A tryptophan on the last helix of wheat ubiquitin-conjugating enzyme E2 2 marked one end of the target site, which ran across a β-sheet to the enzyme's first helix. The binder was an 80-residue helical miniprotein. Every structure and binding effect described here was computed, and nothing was measured.

Target sequence: MSTPARKRLMRDFKRLQQDPPAGISGAPHDNNITLWNAVIFGPDDTPWDGGTFKLTLQFTEDYPNKPPTVRFVSRMFHPNIYADGSICLDILQNQWSPIYDVAAILTSIQSLLCDPNPNSPANSEAARMYSENKREYNRKVREVVEQSWTAD

Starting binder: SRERRREVQRLLQRIYQQAQRLIYEAMERGESTIDLSALAAIVADAPELAKYFSSEELLRIIEAFLGPFDIRRERMRRLR

The two are predicted to dock like this:
């Protein structure tokens, strides 16, 4: 018999398989439905274009009443992403709602790449460049896009 | 080039979607293992990727989605 969290995660996985958002893939580890790997592809026609960004999502048995812990494995350069890969995003914190599923979480993170929140800086250098020197910001973003193509 | 990058992206997206499907189908059947030959078929389904990646790089890309190979081998204990 499965817990409510595990049943919900299986429904989320089914939706993700049947109706995958563009540039989003995710799956639980093969014997642990509470620990997922995901990939977010950088949106076309943005500095992130071509990026293949790897993430982990760790759920608890309180899901969907509590959000997962989401962390980039890929190296990132973004105003709202910490050096350790953790993400400053309101729906993963104080604005979480049980109506959000795995597809919505990953889609929101993909959207965050191209629409940083200036009120939640997690990387002050990236936030400063984003606001003050967009050309250098985009060059740094392209560096991490290229880094995302290699295994590590 | 931009055109090559978009081609690689589409091929990678297809590979990740195939891996996602294999995992979902295994879990739906209540299976605790993923057939390694199915992984090889995923790579073989996109031969154009060999133009851009070595076999080692391709395996690392797929492993990142499924979990590191060493972690998966330890989890194969369920095969007993």
């Amino acid at each position: 018999m499965s817990t409510p969290a595990r049943k919900r995660l299986m429904r989320d996985f089914k939706r993700l398989q049947q109706d995958p958002p563009a540039g989003i893939s995710g799956a639980p580890h093969d014997n642990n439905i509470t620990l997922w790997n995901a990939v977010i592809f950088g949106p076309d026609d943005t500095p992130w274009d071509g990026g293949t960004f790897k993430l982990t999502l760790q759920f608890t048995e309180d899901y969907p009443n509590k959000p997962p812990t989401v962390r980039f494995v890929s190296r990132m350069f973004h105003p709202n992403i910490y050096a350790d890969g953790s993400i400053c995003l309101d729906i993963l914190q104080n604005q979480w709602s049980p109506i959000y599923d795995v597809a919505a979480i990953l889609t929101s993170i993909q959207s965050l790449l191209c629409d940083p929140n200036p009120n939640s800086p997690a990387n002050s250098e990236a936030a400063r460049m984003y606001s003050e020197n967009k050309r250098e910001y985009n060059r740094k973003v392209r560096e991490v896009v290229e880094q995302s193509w290699t295994a590590d | 080039s931009r055109e090559r990058r978009r081609e690689v992206q589409r091929l990678l997206q297809r590979i990740y979607q195939q891996a996602q499907r294999l995992i979902y189908e295994a879990m739906e059947r209540g299976e605790s293992t993923i057939d390694l030959s199915a992984l090889a078929a995923i790579v073989a389904d996109a031969p154009e990727l060999a133009k851009y990646f070595s076999s080692e790089e391709l395996l690392r890309i797929i492993e990142a989605f499924l979990g590191p190979f060493d972690i998966r081998r330890e989890r194969m204990r369920r095969l007993r």

The binder's first helix lay along the site, with Arg5 against target Trp149, Tyr16 on target Val39 and Phe41, and Tyr24 and Met27 around target Phe13. Each variant was built from the incumbent, the best design so far, and compared with it.

## Variant 1

Changing binder Gln17 to Thr, in the first helix, was predicted to impair binding. The glutamine had rested on target Pro20 and hydrogen-bonded to Ser25 and the Ile24 backbone, whereas threonine only grazed Ser25. It was probably too short to span the gap. The starting design remained the incumbent.

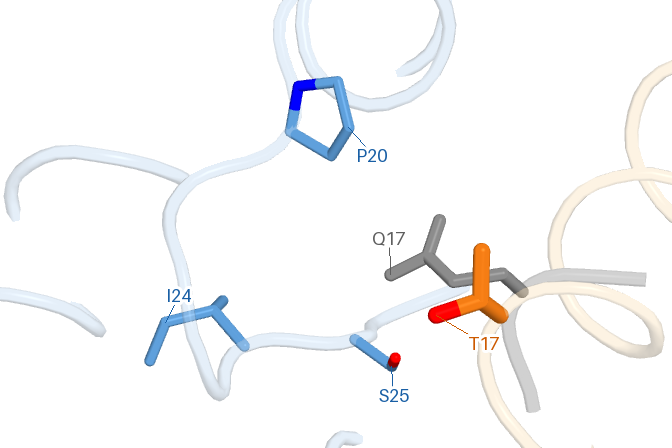
Binder Gln17 to Thr near target Pro20, Ile24 and Ser25, with the old side chain gray, the new one orange and target residues blue. These views use one predicted model apiece and draw its polar contacts as dashes; only those that persist from model to model count as bonds in the text.

## Variant 2

Together, binder Gln13 to Arg and Ser32 to Tyr were predicted to improve binding greatly, and both were kept. Arg13 lay against target Phe41, as the glutamine had. In the loop after the first helix, serine had hardly reached target Asp30, but tyrosine covered both Asp30 and Asn31. Binder Val8 also met target Trp149, and binder Leu12 moved from target Phe41 to Thr52. The added loop surface may have helped, though neither change was tried alone.

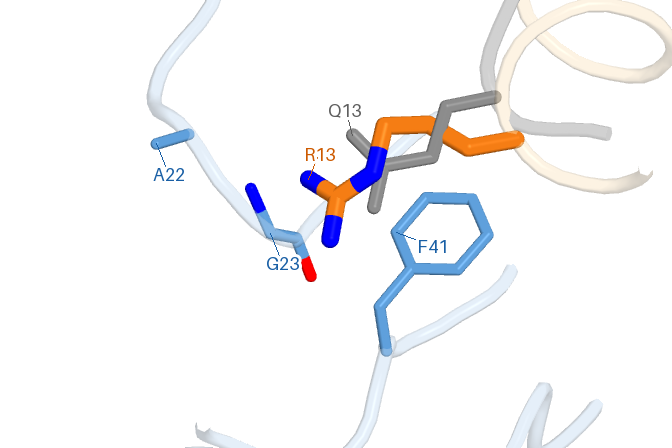
Binder Gln13 to Arg, with target Ala22, Gly23 and Phe41.

## Variant 3

Binder Arg4 to Lys, Arg13 to Met and Gln20 to His, all in the first helix, were predicted to impair binding severely. Arg4 had formed a salt bridge with target Glu146 and leaned on Trp149, while lysine found no stable partner. Met13 spread from target Phe41 onto Gly23, Ile24 and Val39, and His20 kept a hydrogen bond to the target Gly26 backbone while exchanging Gln17 for Ser25. Losses around Trp149, which binder Val8 also left, may have outweighed these gains. The incumbent stood.

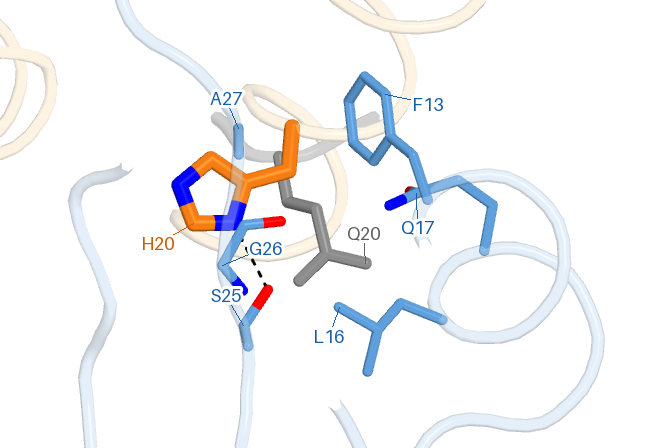
Binder Gln20 to His among target Phe13, Leu16, Gln17, Ser25, Gly26 and Ala27.

## Variant 4

A large predicted impairment of binding followed binder Ile61 to Glu, in the fourth helix. Isoleucine had sat against target Thr150, and glutamate instead paired with target Lys54. Meanwhile binder Phe53 lost target Trp149 and binder Leu12 lost target Thr52. The salt bridge apparently could not pay for disturbed hydrophobic packing, and the change was dropped.

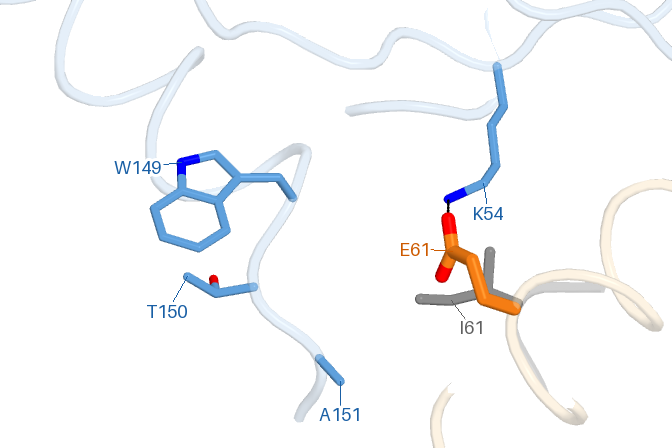
Binder Ile61 to Glu beside target Lys54, Trp149, Thr150 and Ala151.

## Variant 5

Binder Arg5 to Lys, Arg6 to His and Tyr24 to Arg were predicted to impair binding sharply, and were discarded. In the incumbent, Arg5 lay on target Trp149, Arg6 paired with target Asp45 and Asp49, and Tyr24 covered target Phe13, Lys14 and Gln17. The variant could not be placed reliably on the target. A mostly neutral histidine would be a poor partner for aspartates, but no single change could be blamed.

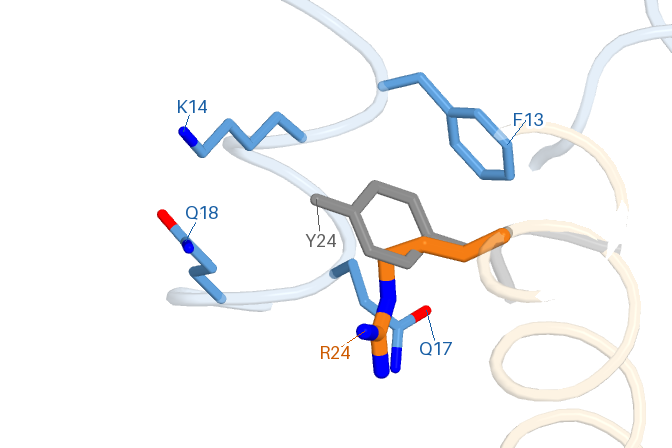
Binder Tyr24 to Arg, laid onto the earlier design's pose, near target Phe13, Lys14, Gln17 and Gln18.

## Variant 6

With binder Gln9 to Leu, Gln20 to Glu and Gly67 to Arg, binding was predicted to be heavily impaired. Gln9 had hydrogen-bonded to the backbone of target Gly42 and Gly51, and Gln20 to target Gln17 and the Gly26 backbone. Gly67, in a loop, had only brushed target His29 and Asn37. No trustworthy arrangement of the complex emerged, so the cause stayed unresolved and the incumbent was retained.

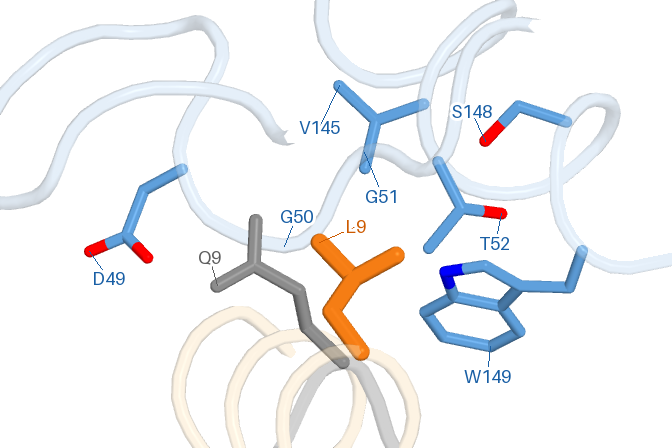
Binder Gln9 to Leu, laid onto the earlier design's pose, near target Asp49, Gly50, Gly51, Thr52 and Trp149.

## Variant 7

Binder Tyr16 to Phe, midway along the first helix, was predicted to impair binding markedly. Either ring sat on target Val39 and Phe41, so the local contacts did not explain the cost of removing the hydroxyl. Farther away, binder Leu12 and Phe53 both lost target Trp149, which suggested that the binder had settled differently. Tyrosine stayed.

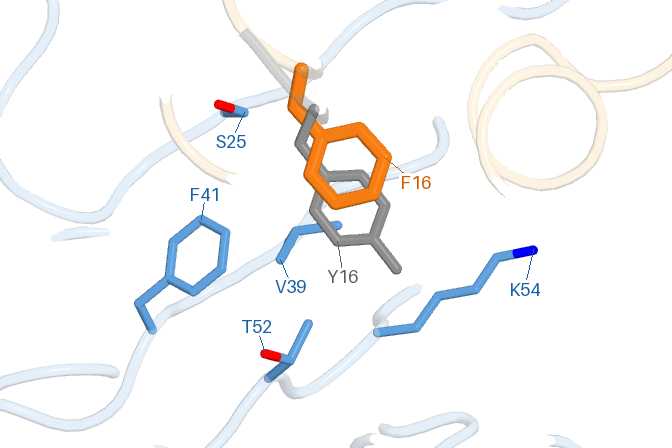
Binder Tyr16 to Phe, with target Ser25, Val39, Phe41, Thr52 and Lys54.

## Variant 8

Binder Ala64 to Ser, in the fourth helix, left predicted binding essentially unchanged. Both residues hydrogen-bonded to target Asn37 through their backbone, an interaction that needs no particular side chain. The incumbent kept its alanine.

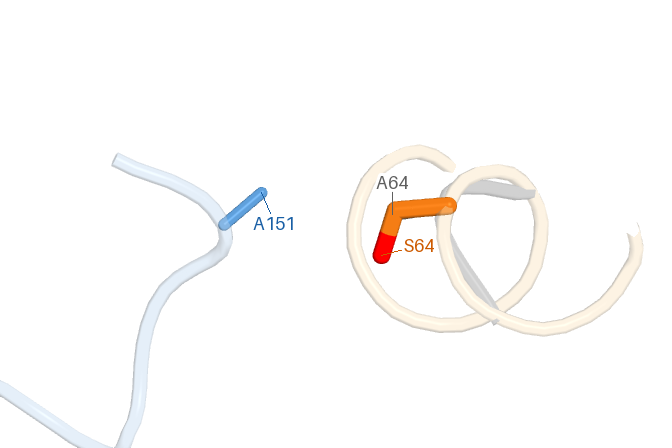
Binder Ala64 to Ser near target Ala151.

## Variant 9

Pairing binder Arg13 to Trp with Tyr16 to Gly was predicted to impair binding badly. Both original residues had lain on target Phe41, with Tyr16 also covering Val39, and the variant had no dependable bound position. Glycine removed a ring from the middle of the interface and may have loosened the helix, although the bulky tryptophan could also have contributed. Neither change was kept.

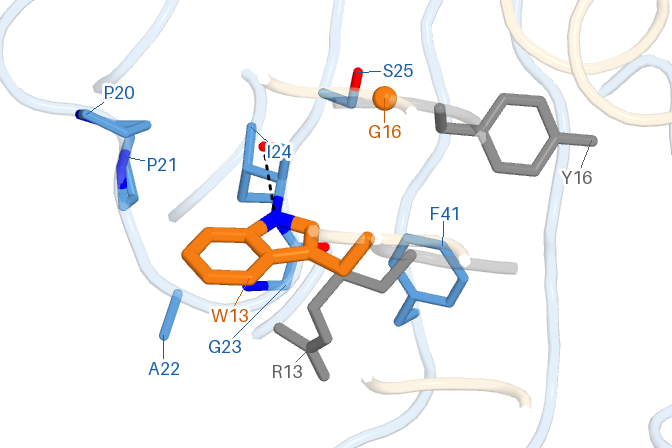
Binder Arg13 to Trp and Tyr16 to Gly, with target residues Pro20 through Ser25 and Phe41.

## Variant 10

Binder Arg4 to Lys, Leu12 to Met and Tyr16 to Phe were predicted to impair binding substantially, and were set aside. Lys4 again failed to hold target Glu146 and Trp149. Met12 touched target Phe41 in place of leucine's Thr52 and Trp149, while Phe16 stayed on target Val39 and Phe41. Since Tyr16 to Phe had been costly alone, the result said little about the other changes.

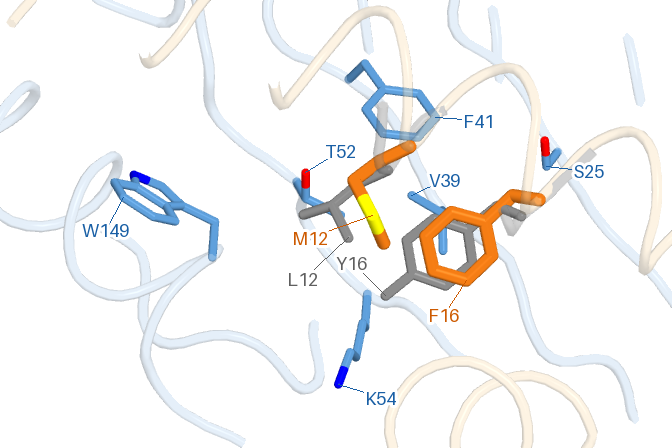
Binder Tyr16 to Phe and Leu12 to Met, with target Ser25, Val39, Phe41, Thr52, Lys54 and Trp149.

## Variant 11

Predicted binding was strongly impaired by binder Gln9 to Leu with Arg13 to Glu. Leu9 kept glutamine's packing on target Phe41 and Gly50 but could not make its hydrogen bonds. Glu13 stayed on target Phe41 and gained a hydrogen bond to the Gly23 backbone. Binder Val8 and Leu12 both came off target Trp149, a possible source of the penalty. The incumbent held.

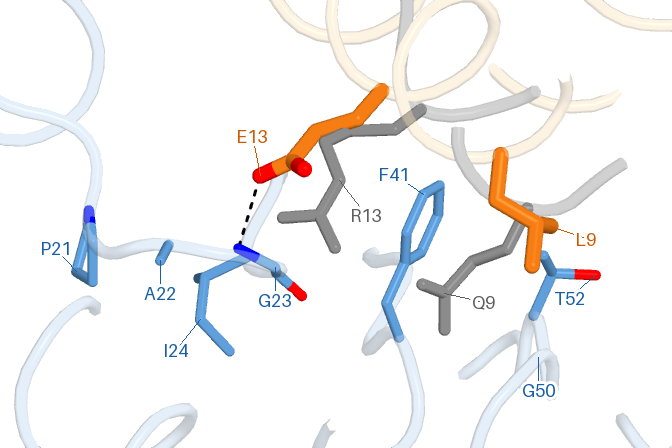
Binder Gln9 to Leu and Arg13 to Glu, with target Gly23, Phe41, Gly50 and Thr52.

## Variant 12

Binder Gln9 to Gly was predicted to improve binding, and this variant became the incumbent. Glycine gave up the hydrogen bonds to target Gly42 and Gly51 and the contact with Phe41, and only skimmed Gly50. In exchange, binder Arg5 settled against target Arg142 and Glu146, and binder Tyr16 reached target Thr52. Removing the side chain plausibly let the helix sit closer. The glutamine's hydrogen bonds were dispensable, so their loss alone was an unlikely explanation for the earlier leucine variants.

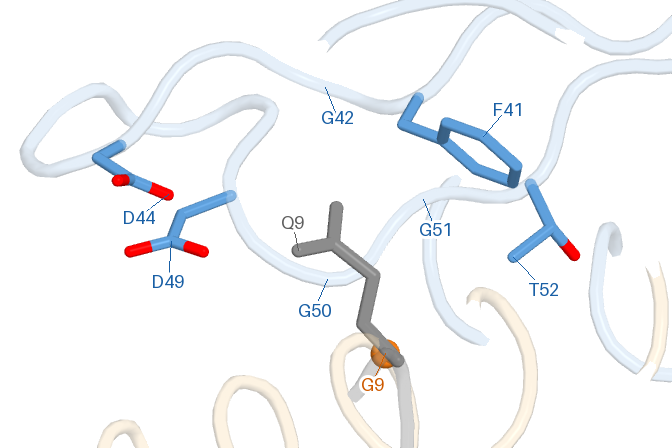
Binder Gln9 to Gly beside target Phe41, Gly42, Gly50, Gly51 and Thr52.

## Variant 13

The combination of binder Val8 to Ile, Gln17 to Tyr and Pro68 to Gly was predicted to improve binding, and all were carried forward. Ile8 stayed on target Trp149. Gln17 had by now been making only glancing contact with target Ala22 and Ser25, whereas tyrosine lay on Ser25 and Phe41 and hydrogen-bonded to the backbone of Gly23 and Ile24. In the loop after the fourth helix, Gly68 replaced proline's packing on target His29 with backbone hydrogen bonding, helped perhaps by an amide hydrogen that proline lacks. The credit could not be divided.

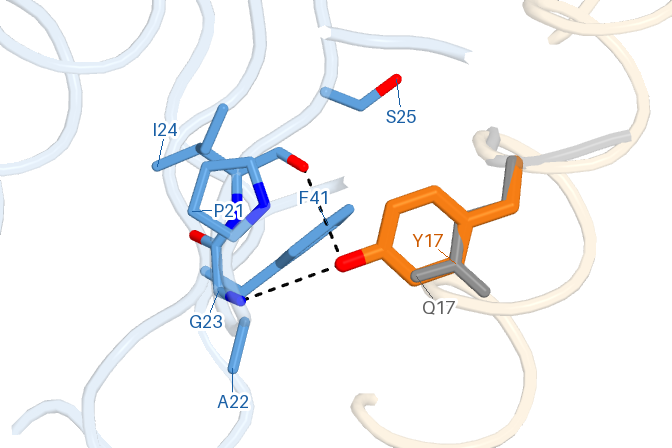
Binder Gln17 to Tyr, with target Gly23, Ile24, Ser25 and Phe41.

## Variant 14

Little difference in predicted binding came from binder Arg21 to Lys, in the first helix. Lysine rested on target Gln17, which arginine had scarcely touched. Keeping the charge while adding a small peripheral contact seemed to count for little, and Arg21 stayed.

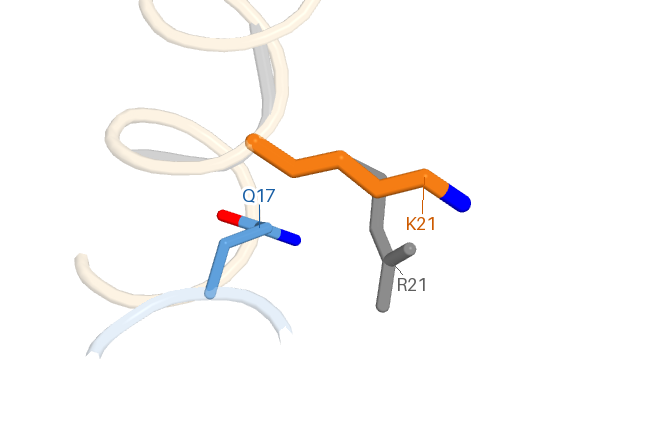
Binder Arg21 to Lys beside target Gln17.

## Variant 15

Binder Tyr17 to Phe was predicted to leave binding about the same. Phenylalanine lost the hydrogen bonds to the backbone of target Gly23 and Ile24, but remained on Ser25 and Phe41 and added packing on Ala22 and Ile24. Either the hydroxyl mattered little or the extra packing made up for it. The incumbent kept tyrosine.

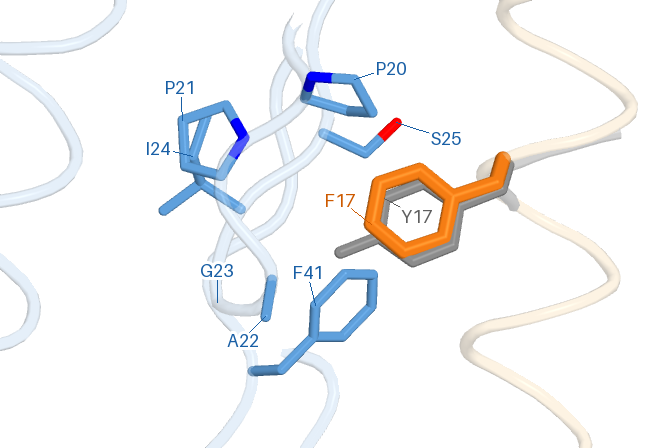
Binder Tyr17 to Phe, with target Ala22, Gly23, Ile24, Ser25 and Phe41.

## Variant 16

Binder Tyr32 to Phe had no clear effect on predicted binding. Both rings covered target Asp30 and Asn31, suggesting that this loop position worked through its flat surface and had no need of the hydroxyl. The change was not adopted.

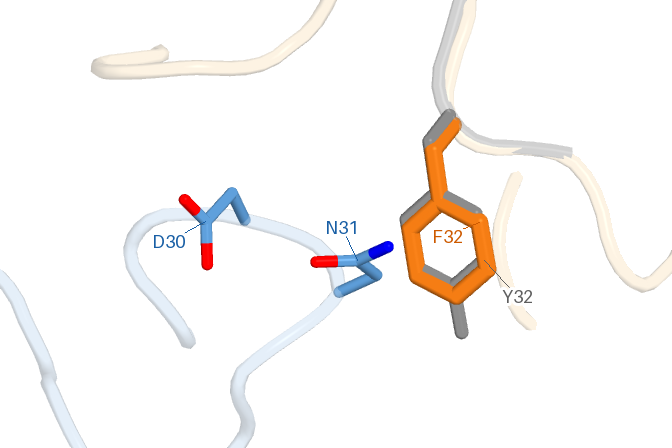
Binder Tyr32 to Phe against target Asp30 and Asn31.

## Variant 17

Binder Leu12 to Phe, Tyr24 to Phe and Gly67 to Arg were predicted to impair binding. Phe12 kept target Thr52 and Trp149, Phe24 kept target Phe13, Lys14 and Gln17, and Arg67 gained a salt bridge to target Asp152. However, binder Phe65 lost target Gly26 and Ala27, and binder Tyr32 lost target Asp30. Replacing a flexible glycine may have displaced nearby Phe65, but that change was never isolated. The incumbent remained.

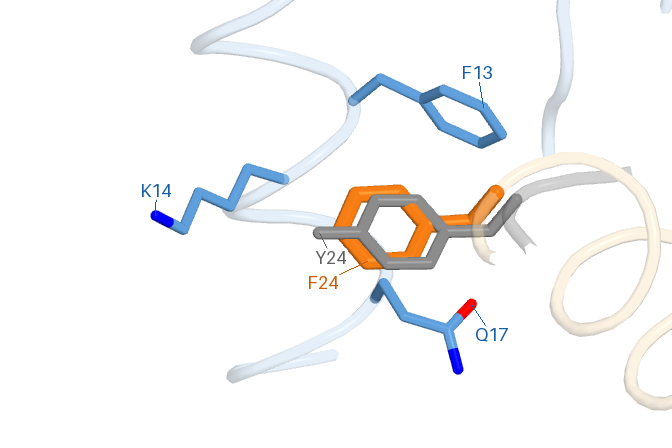
Binder Tyr24 to Phe, with target Phe13, Lys14 and Gln17.

## The final design

The best design was variant 13, which carried Val8 to Ile, Gln9 to Gly, Gln13 to Arg, Gln17 to Tyr, Ser32 to Tyr and Pro68 to Gly. It was predicted to bind far better than the start, with a confidently modelled interface.

Final binder: SRERRREIGRLLRRIYYQAQRLIYEAMERGEYTIDLSALAAIVADAPELAKYFSSEELLRIIEAFLGGFDIRRERMRRLR

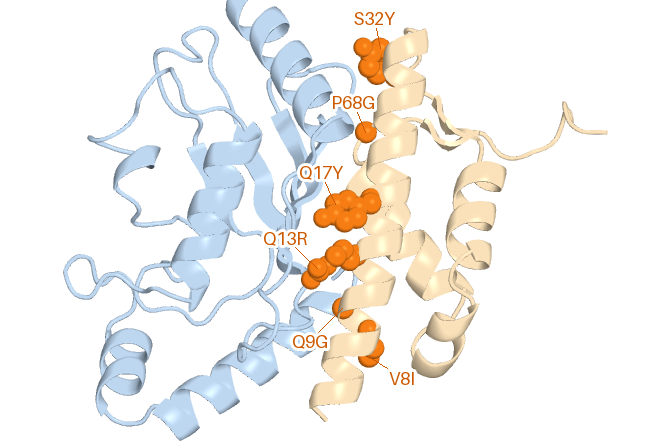
The final complex, with the target pale blue, the binder pale orange and side chains that differ from the start as orange spheres.

## What the target wanted

The predictions favored a binder that kept target Trp149 covered, here with Arg5, Ile8, Leu12 and Phe53. Binder Arg4 and Arg6 supplied positive charge for target Glu146, Asp45 and Asp49. On the target's sheet, the preferred arrangement was binder Tyr16 with its hydroxyl, Arg13 and either tyrosine or phenylalanine at 17 around target Phe41, and Phe65 alongside on target Val39. Glycine suited binder position 9, facing the target's glycine-rich loop.

At the other end, binder Gln20, Ile23, Tyr24 and Met27 surrounded target Phe13, although none was tested alone. The favored designs also had an aromatic ring at binder position 32 and glycine at 68 against the target loop from His29 to Asn31. Binder positions 21 and 64 tolerated conservative changes.

The predictions argued against threonine at binder position 17, phenylalanine at 16 and glutamate at 61. Lysine at 4, leucine at 9 and arginine at 67 appeared only in unfavorable combinations, which made them suspect without proving them harmful. More generally, the predictions disfavored gaining a salt bridge at the expense of established packing, especially around target Trp149.